Mutations in a minibinder against an SRPBCC family protein

The target was an SRPBCC family protein from Bacillales.

Target sequence: MKELGVYRFEEIIEVPIKDLFDYLNKDEHVLKWNSMIVENIYEGSEDDIGEGSIVTTVQKIDKKVYSFEAELIEYKPPYRATMKTKTKEGTSITRYRLTPVGNSTKLEVEASLIPSNWFYKILVKLTGWASKYVFDEQYKNFVTYVYEQENSIDEASNKNPQKEYMNS

Starting binder sequence: MPDLLKKMSKEELKLILKLLDIAEKDYDDDEDEVLKKVKKRRSKGGSKGKSSNSQDSIFSLQFPSPTASIIKAKREIKRLLQ

Predicted structure:
Amino acid sequence: MKELGVYRFEEIIEVPIKDLFDYLNKDEHVLKWNSMIVENIYEGSEDDIGEGSIVTTVQKIDKKVYSFEAELIEYKPPYRATMKTKTKEGTSITRYRLTPVGNSTKLEVEASLIPSNWFYKILVKLTGWASKYVFDEQYKNFVTYVYEQENSIDEASNKNPQKEYMNS
Amino acid sequence: MPDLLKKMSKEELKLILKLLDIAEKDYDDDEDEVLKKVKKRRSKGGSKGKSSNSQDSIFSLQFPSPTASIIKAKREIKRLLQ
Repeated sequence: MKELGVYRFEEIIEVPIKDLFDYLNKDEHVLKWNSMIVENIYEGSEDDIGEGSIVTTVQKIDKKVYSFEAELIEYKPPYRATMKTKTKEGTSITRYRLTPVGNSTKLEVEASLIPSNWFYKILVKLTGWASKYVFDEQYKNFVTYVYEQENSIDEASNKNPQKEYMNS
Repeated sequence: MPDLLKKMSKEELKLILKLLDIAEKDYDDDEDEVLKKVKKRRSKGGSKGKSSNSQDSIFSLQFPSPTASIIKAKREIKRLLQ
């Protein structure tokens, strides 16, 4: 089945690329801005995550809990990540691309689907409009979360000129 | 989009709803199986993502789930057909 585009998001966010990638990538942040993710379960050590890693993501969508198995097929922090996820509808492919723009970062998210069969191909085309409602809201929440975090850091820096950052 | 749905006849909306009901039944048949798989994967030593350790690079990028889009579409069409 041919790959179908499902969703695209693009925005320039006034945050350096490494910080923005952390806001997208770390559960400490993702569990706060993403209303659907309940839990992510990683195979092996958390420190061994890279290309080929499998993540089981448990998500609550509406009133039900779903589990998806996602493979990280490209992982080039802080610039790129690509996930391949098995779903009933087919194989979902999500591509993240981050590009520095001065002191800011352009974030591009592209989601596509290789449908399992002609039924899901038709269904996804008929319901594609809903992807904008669901995921524009999520990425708007992400951007809001990022700026709230950055504002809190700036306020802490003004009260304490030396940033508190510890190597661990 | 509400505007696109407003241009559809009630018969077209009912047809799409019937297709969405079929998809949701496909999801529902797997719900208990999904929970069993999650519990099994946890017991095999899977690592749970935590918000308390900023040094650990825990991959957790959100993916736009087509399942979420289908479920949203069903709720909207049901609301319009009331």

Every structure and binding outcome here came from computation, not measurement.

1. D30Y+I58Y+P64M changed three binder residues: Asp30, salt-bridged to target Lys88; Ile58, beside target Glu46; and Pro64, nestled among target Tyr7, Thr94, Ala111 and Phe135. The predicted consequence was strengthened binding, and this became the working design. Tyr30, in helix 2, met target Phe68 and Thr87 and hydrogen-bonded to the Glu69 backbone. In the binder's loop, Tyr58 added target Lys26 and Met64 reached target Val109. The larger side chains probably filled spare room, though none could be credited alone.

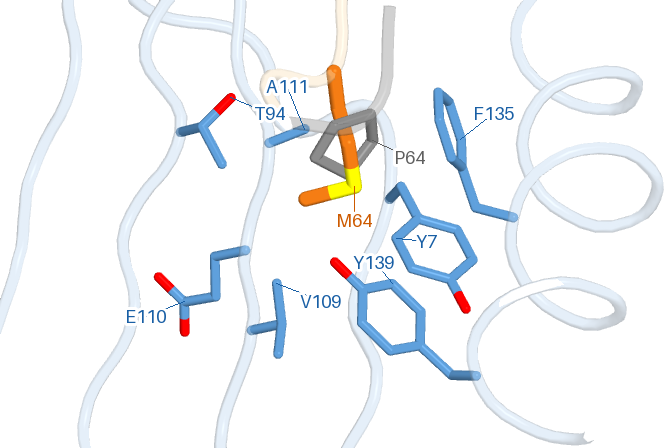
P64M near target Tyr7, Val109 and Phe135, with the old side chain gray, the new one orange and target residues blue. Dashes in these pictures mark polar contacts in a single prediction; some don't hold up in repeat predictions, and the text doesn't count them.

2. K39R+L61P+P66L altered binder Lys39, which had no lasting partner; Leu61, against target Leu24, Asn25, Met83 and Tyr96; and Pro66, against target Ser92 and Leu113. The predicted binding outlook was negative, so the working design stood. Arg39 remained unengaged and Leu66 reached target Glu89 and Val124, but Pro61 kept only target Met83. Proline probably cost the loop nonpolar packing and constrained its backbone.

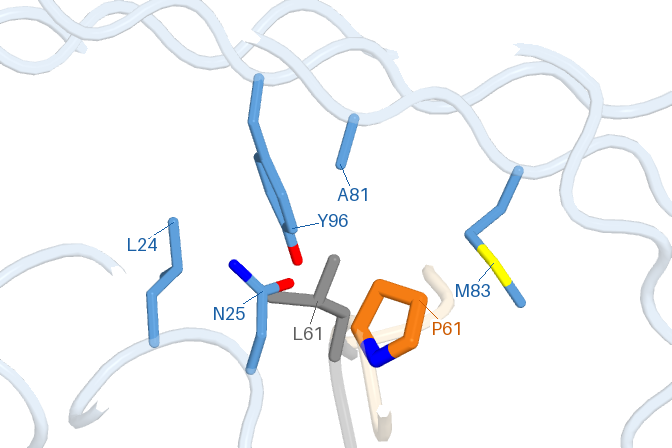
L61P with target Leu24, Asn25, Met83 and Tyr96.

3. S52Y+Q62E replaced two binder loop residues: the unengaged Ser52, and Gln62, which hydrogen-bonded to target Asn34 and Gln59. The pair rendered the binder less potent in prediction and was dropped. Tyr52 found target Glu39, while Glu62 lost both of those bonds. A carboxylate cannot donate hydrogen bonds as an amide does, which may explain the decline.

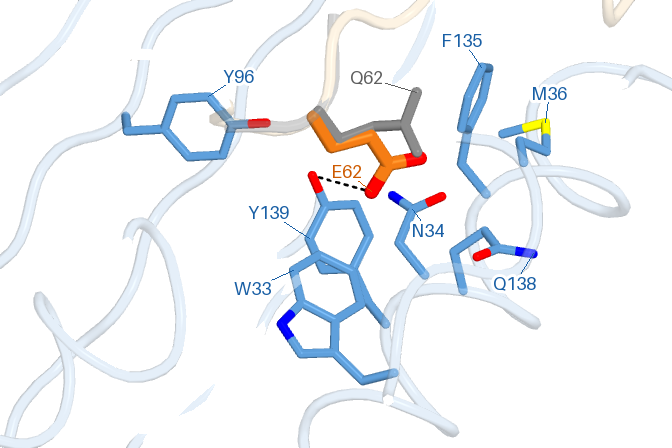
Q62E with target Asn34, Tyr96 and Phe135.

4. E31A+L35I+F59V changed binder Glu31 and Leu35, both near target Ser67, and the loop's Phe59, seated among target Ile49, Val55, Leu72, Tyr75 and Met83. When introduced into this binder, the mutations impaired predicted binding and were discarded. Ala31 touched target Tyr66 and Ile35 stayed peripheral, while Val59 retained only target Ile49. Valine was probably too small for this hydrophobic pocket.

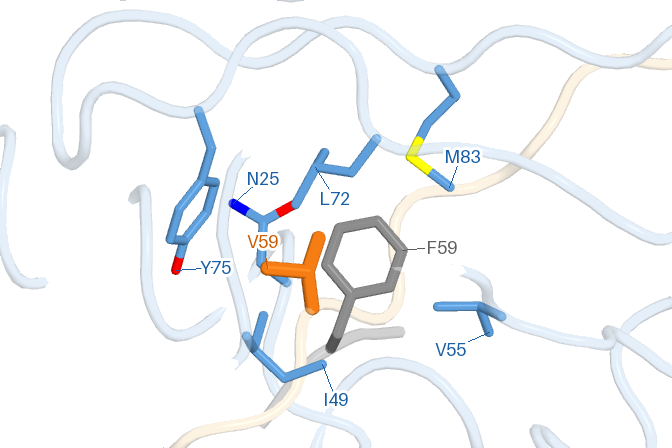
F59V with target Ile49, Leu72, Tyr75 and Met83.

5. D32V+K72H altered binder Asp32, which made no regular contact, and Lys72 in helix 3, which lay on target Ala130 and Val134. When the pair entered the working design, modelled binding improved, and both were kept. Val32 stayed free, whereas His72 added target Trp129 and Tyr133. A ring plausibly suited this aromatic patch better than a flexible cation, although its effect was not isolated.

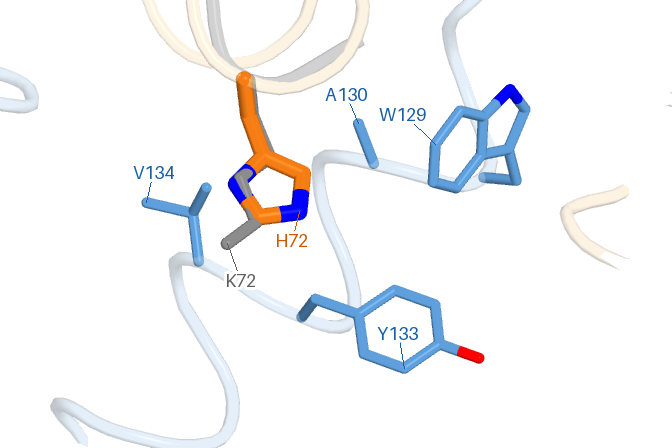
K72H with target Trp129, Ala130, Tyr133 and Val134.

6. D26N+I70V changed binder Asp26, which touched target Lys88 and hydrogen-bonded to Tyr120, and binder Ile70, which rested on target Leu123. The computed consequence was weakened binding, and neither was retained. Asn26 kept the hydrogen bond but lost its packing, and the shorter Val70 only grazed target Leu123. Small losses on helices 2 and 3 may have added up.

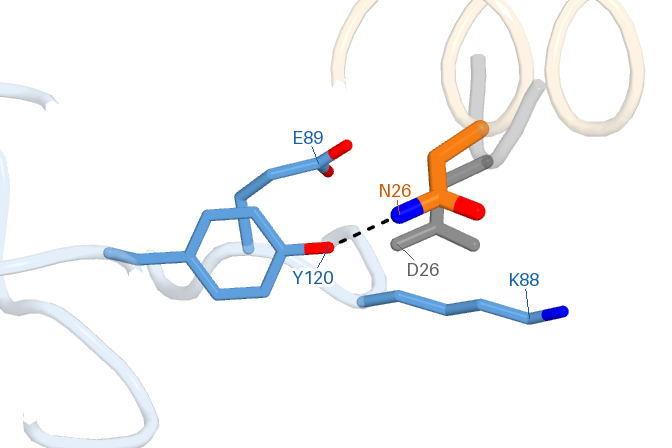
D26N with target Lys88, Glu89 and Tyr120.

7. R41K+L61E+E76Q replaced binder Arg41, salt-bridged to target Glu43 and Glu69; Leu61, against target Leu24, Asn25 and Tyr96; and Glu76, on target Trp129. The predicted outlook was strongly negative, leaving the working design unchanged. Gln76 held its contact, but Lys41 lost target Glu43, and Glu61 left leucine's site altogether. The cost of burying a charge there was a likely contributor.

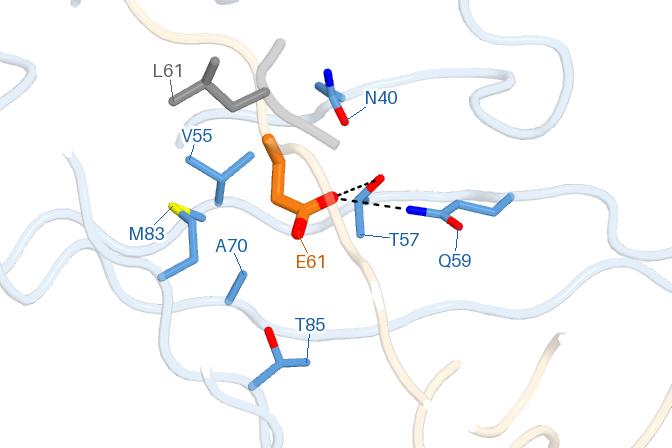
L61E with target Asn40, Val55 and Met83.

8. D26N+L61P revisited binder Asp26, beside target Lys88 and Tyr120, and binder Leu61, beside target Leu24, Asn25 and Tyr96. The combination rendered the binder far less potent in the model and was set aside. Asn26 again kept only its hydrogen bond, and Pro61 shifted to target Val55 and Met83. As in design 2, the loss of leucine's packing seemed a likely cause.

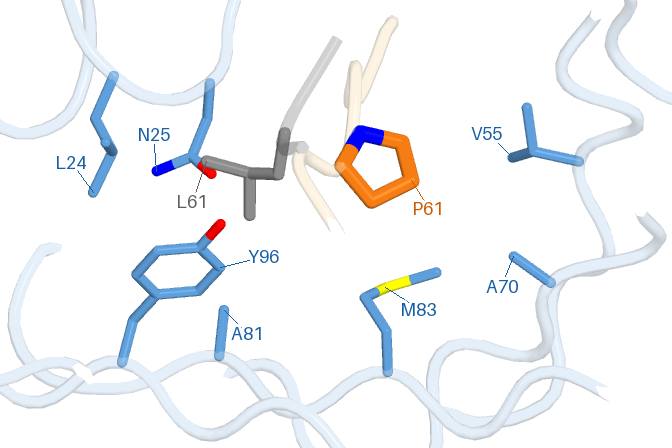
L61P with target Leu24, Val55, Met83 and Tyr96.

9. M1E+L61Y+Q62D changed binder Met1, on target Trp129; Leu61, by target Leu24 and Tyr96; and Gln62, bonded to target Asn34 and Gln59. Introduced into this binder, they greatly impaired predicted binding and were not kept. Glu1 lost the tryptophan, Tyr61 packed only against target Met83, and Asp62 exchanged its bond to target Gln59 for one to Tyr139. The loop apparently needed particular shapes, with aromatic bulk no substitute for leucine.

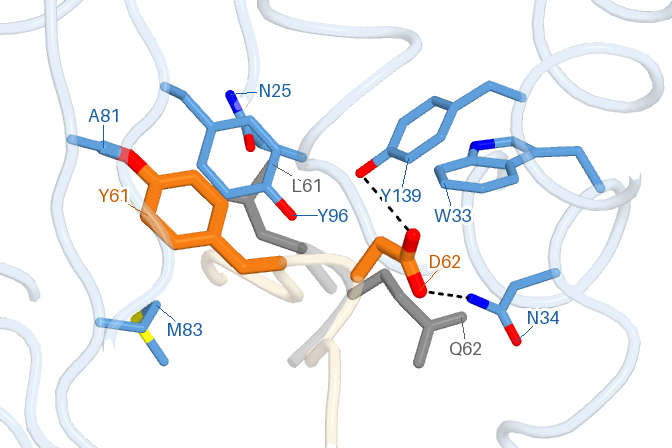
L61Y+Q62D with target Asn34, Met83, Tyr96 and Tyr139.

10. Y30F+I70V+E76D altered binder Tyr30, bonded to the backbone of target Glu69; Ile70, on target Leu123; and Glu76, on target Trp129. When they were introduced, computed binding was essentially unchanged, and the working design stood. Phe30 lost the bond and lay against target Thr87 and Lys88, Val70 held its contact this time, and Asp76 hydrogen-bonded to target Tyr133. The binder's tyrosine hydroxyl seemed dispensable, unless the new contacts offset its loss.

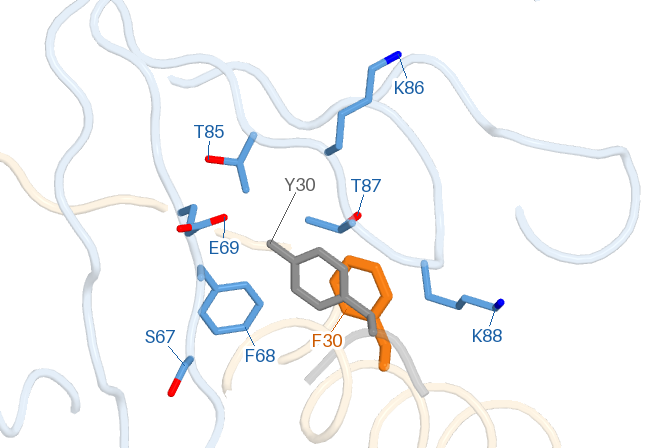
Y30F with target Phe68, Glu69, Thr87 and Lys88.

11. A23Y+E31S+V34A changed binder helix 2, where Ala23 faced target Tyr120, Glu31 skimmed target Val65 to Ser67, and Val34 touched target Ser67. The predicted consequence was greatly weakened binding, and the design was dropped. Tyr23 added target Glu89 and Leu123, Ser31 bonded to the target Val65 backbone, and Ala34 kept its partner. Binder Ile22, however, lost target Phe119, suggesting that the bulky ring displaced the helix.

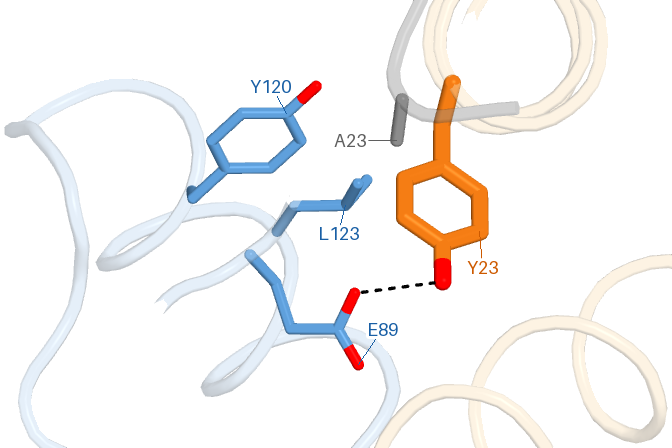
A23Y with target Glu89, Tyr120 and Leu123.

12. A23F+Y58N+S69N replaced binder Ala23, against target Tyr120; Tyr58, against target Glu46; and Ser69, hydrogen-bonded to target Ser131. The modelled outlook was strongly negative, and none was carried forward. Asn69 preserved that bonding, while Asn58 lost target Glu46. Phe23 reached target Glu89 and Leu123 as binder Leu19 came off target Phe119. Crowding at position 23 was again plausible, though never tested alone.

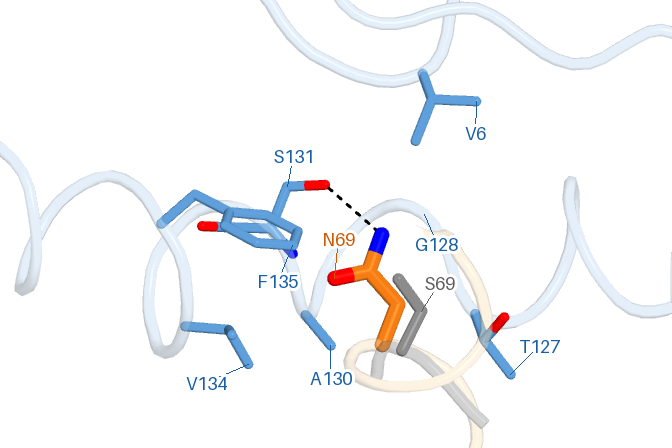
S69N with target Thr127, Ala130 and Ser131.

13. P66L+A68P+S69A altered the start of binder helix 3, where Pro66 touched target Glu89, Ser92 and Leu113, Ala68 touched target Ile61 and Phe135, and Ser69 bonded to target Ser131. The mutations rendered the binder more potent in prediction, giving a new working design. Leu66 gained target Val6 and Val124, Pro68 gained target Met36, and Ala69 lay against target Ala130 and Ser131. Added nonpolar packing probably outweighed the lost hydrogen bonds, and a helix's first turn often tolerates proline. The result also hinted that P66L had not been the liability in design 2.

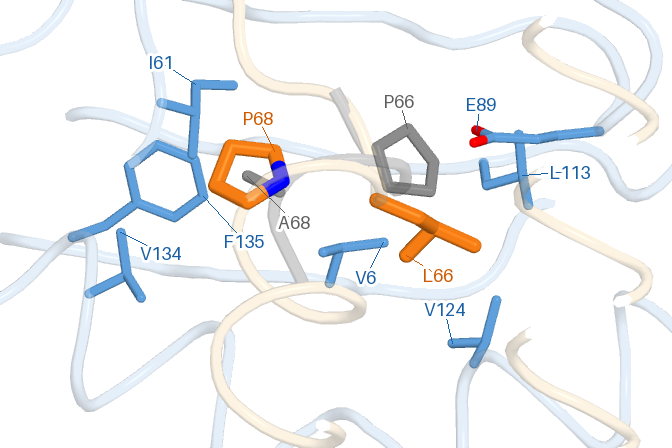
P66L+A68P with target Val6, Ile61, Val124 and Phe135.

14. D3E+D26N+I71V changed the binder's unengaged Asp3; Asp26, by target Lys88 and Tyr120; and Ile71, on target Ile61 and Tyr66. Introduced into this binder, they had no appreciable effect on predicted binding and were not adopted. Glu3 stayed free, Asn26 kept contact with both partners, and Val71 retained its own while adding target Asp62. A negative charge at binder position 26 therefore appeared inessential in this setting.

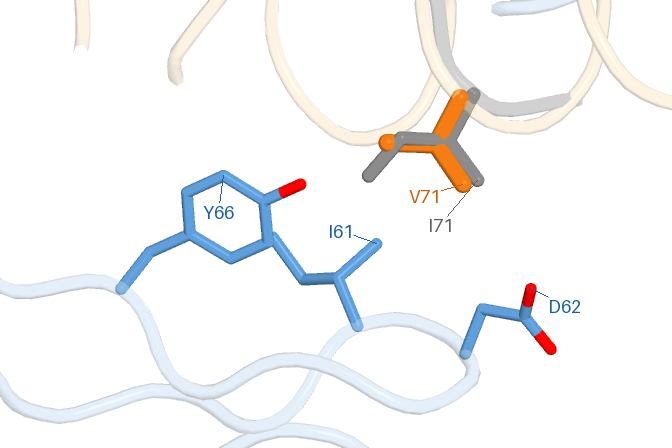
I71V with target Ile61, Asp62 and Tyr66.

15. E31M+P68F+A69V replaced binder Glu31, at the fringe near target Ser67; Pro68, against target Met36, Ile61 and Phe135; and Ala69, against target Ala130 and Ser131. When they were introduced, expected binding stayed about the same, as did the working design. Met31 lay along target Tyr66 to Phe68, binder Phe68 added target Gln59, and Val69 added target Phe135. Binder Tyr27 and Tyr30 both lost target Phe68, perhaps cancelling those gains.

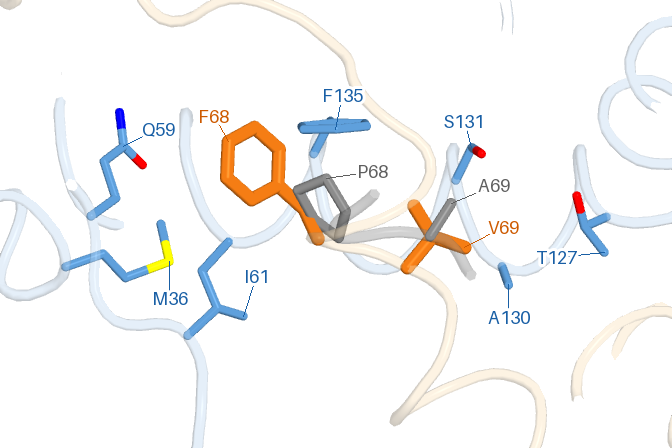
P68F+A69V with target Met36, Gln59, Ser131 and Phe135.

16. L5R+F59V+L61A changed binder Leu5, in helix 1 against target Trp129; Phe59, in the pocket around target Leu72 and Tyr75; and Leu61, by target Leu24 and Tyr96. The predicted consequence was weakened binding, and the working design stood. Arg5 had no stable partner, Val59 merely brushed the pocket, and Ala61 touched only target Val30. Lost hydrophobic packing at all three sites was the likely reason.

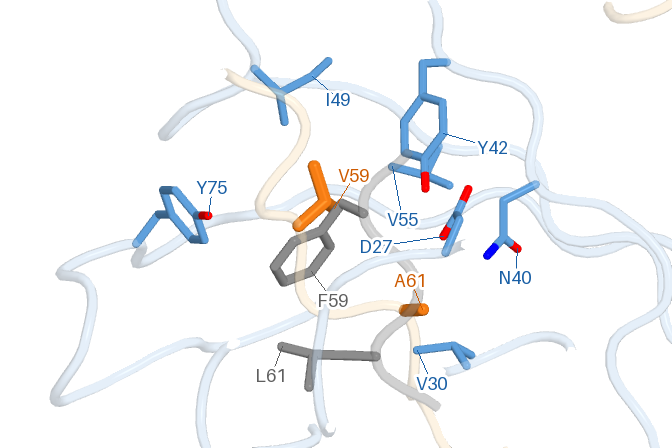
F59V+L61A with target Val30, Ile49 and Tyr75.

Design 13 was the best overall. It carried D30Y+D32V+I58Y+P64M+P66L+A68P+S69A+K72H, had a confidently modelled interface, and was predicted to bind far better than the start.

Final binder sequence: MPDLLKKMSKEELKLILKLLDIAEKDYDDYEVEVLKKVKKRRSKGGSKGKSSNSQDSYFSLQFMSLTPAIIHAKREIKRLLQ

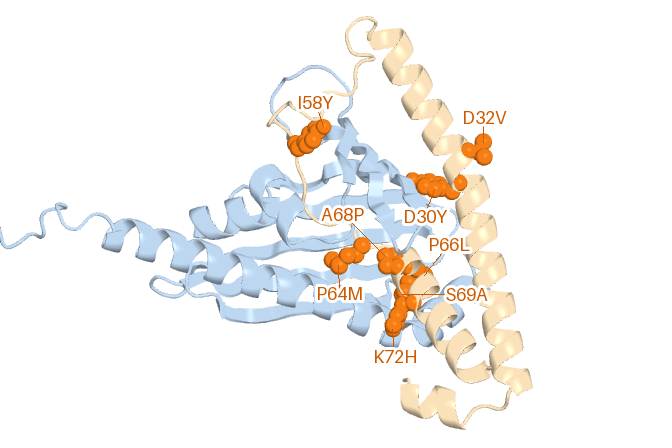
The final complex, with the target pale blue, the binder pale orange and side chains that differ from the start as orange spheres.

The predictions favored a binder anchored by its loop: aromatic Phe59 in a hydrophobic pocket, aliphatic Leu61 against target Leu24 and Tyr96, the neutral amide of Gln62 bonded to target Asn34 and Gln59, and a long nonpolar Met64 reaching target Val109. Binder Phe63 also packed there but was never varied. In helix 3, they favored nonpolar residues at 66, 68 and 69, and histidine at 72 beside target Trp129 and Tyr133. In helix 2, they favored a small residue at 23 and an aromatic one at 30. These preferences were inferred from grouped mutations. The changes to avoid, by the same predictions, were shrinking Phe59, replacing Leu61 with proline, glutamate, tyrosine or alanine, making position 62 acidic, and placing a large ring at 23, even though it added contacts.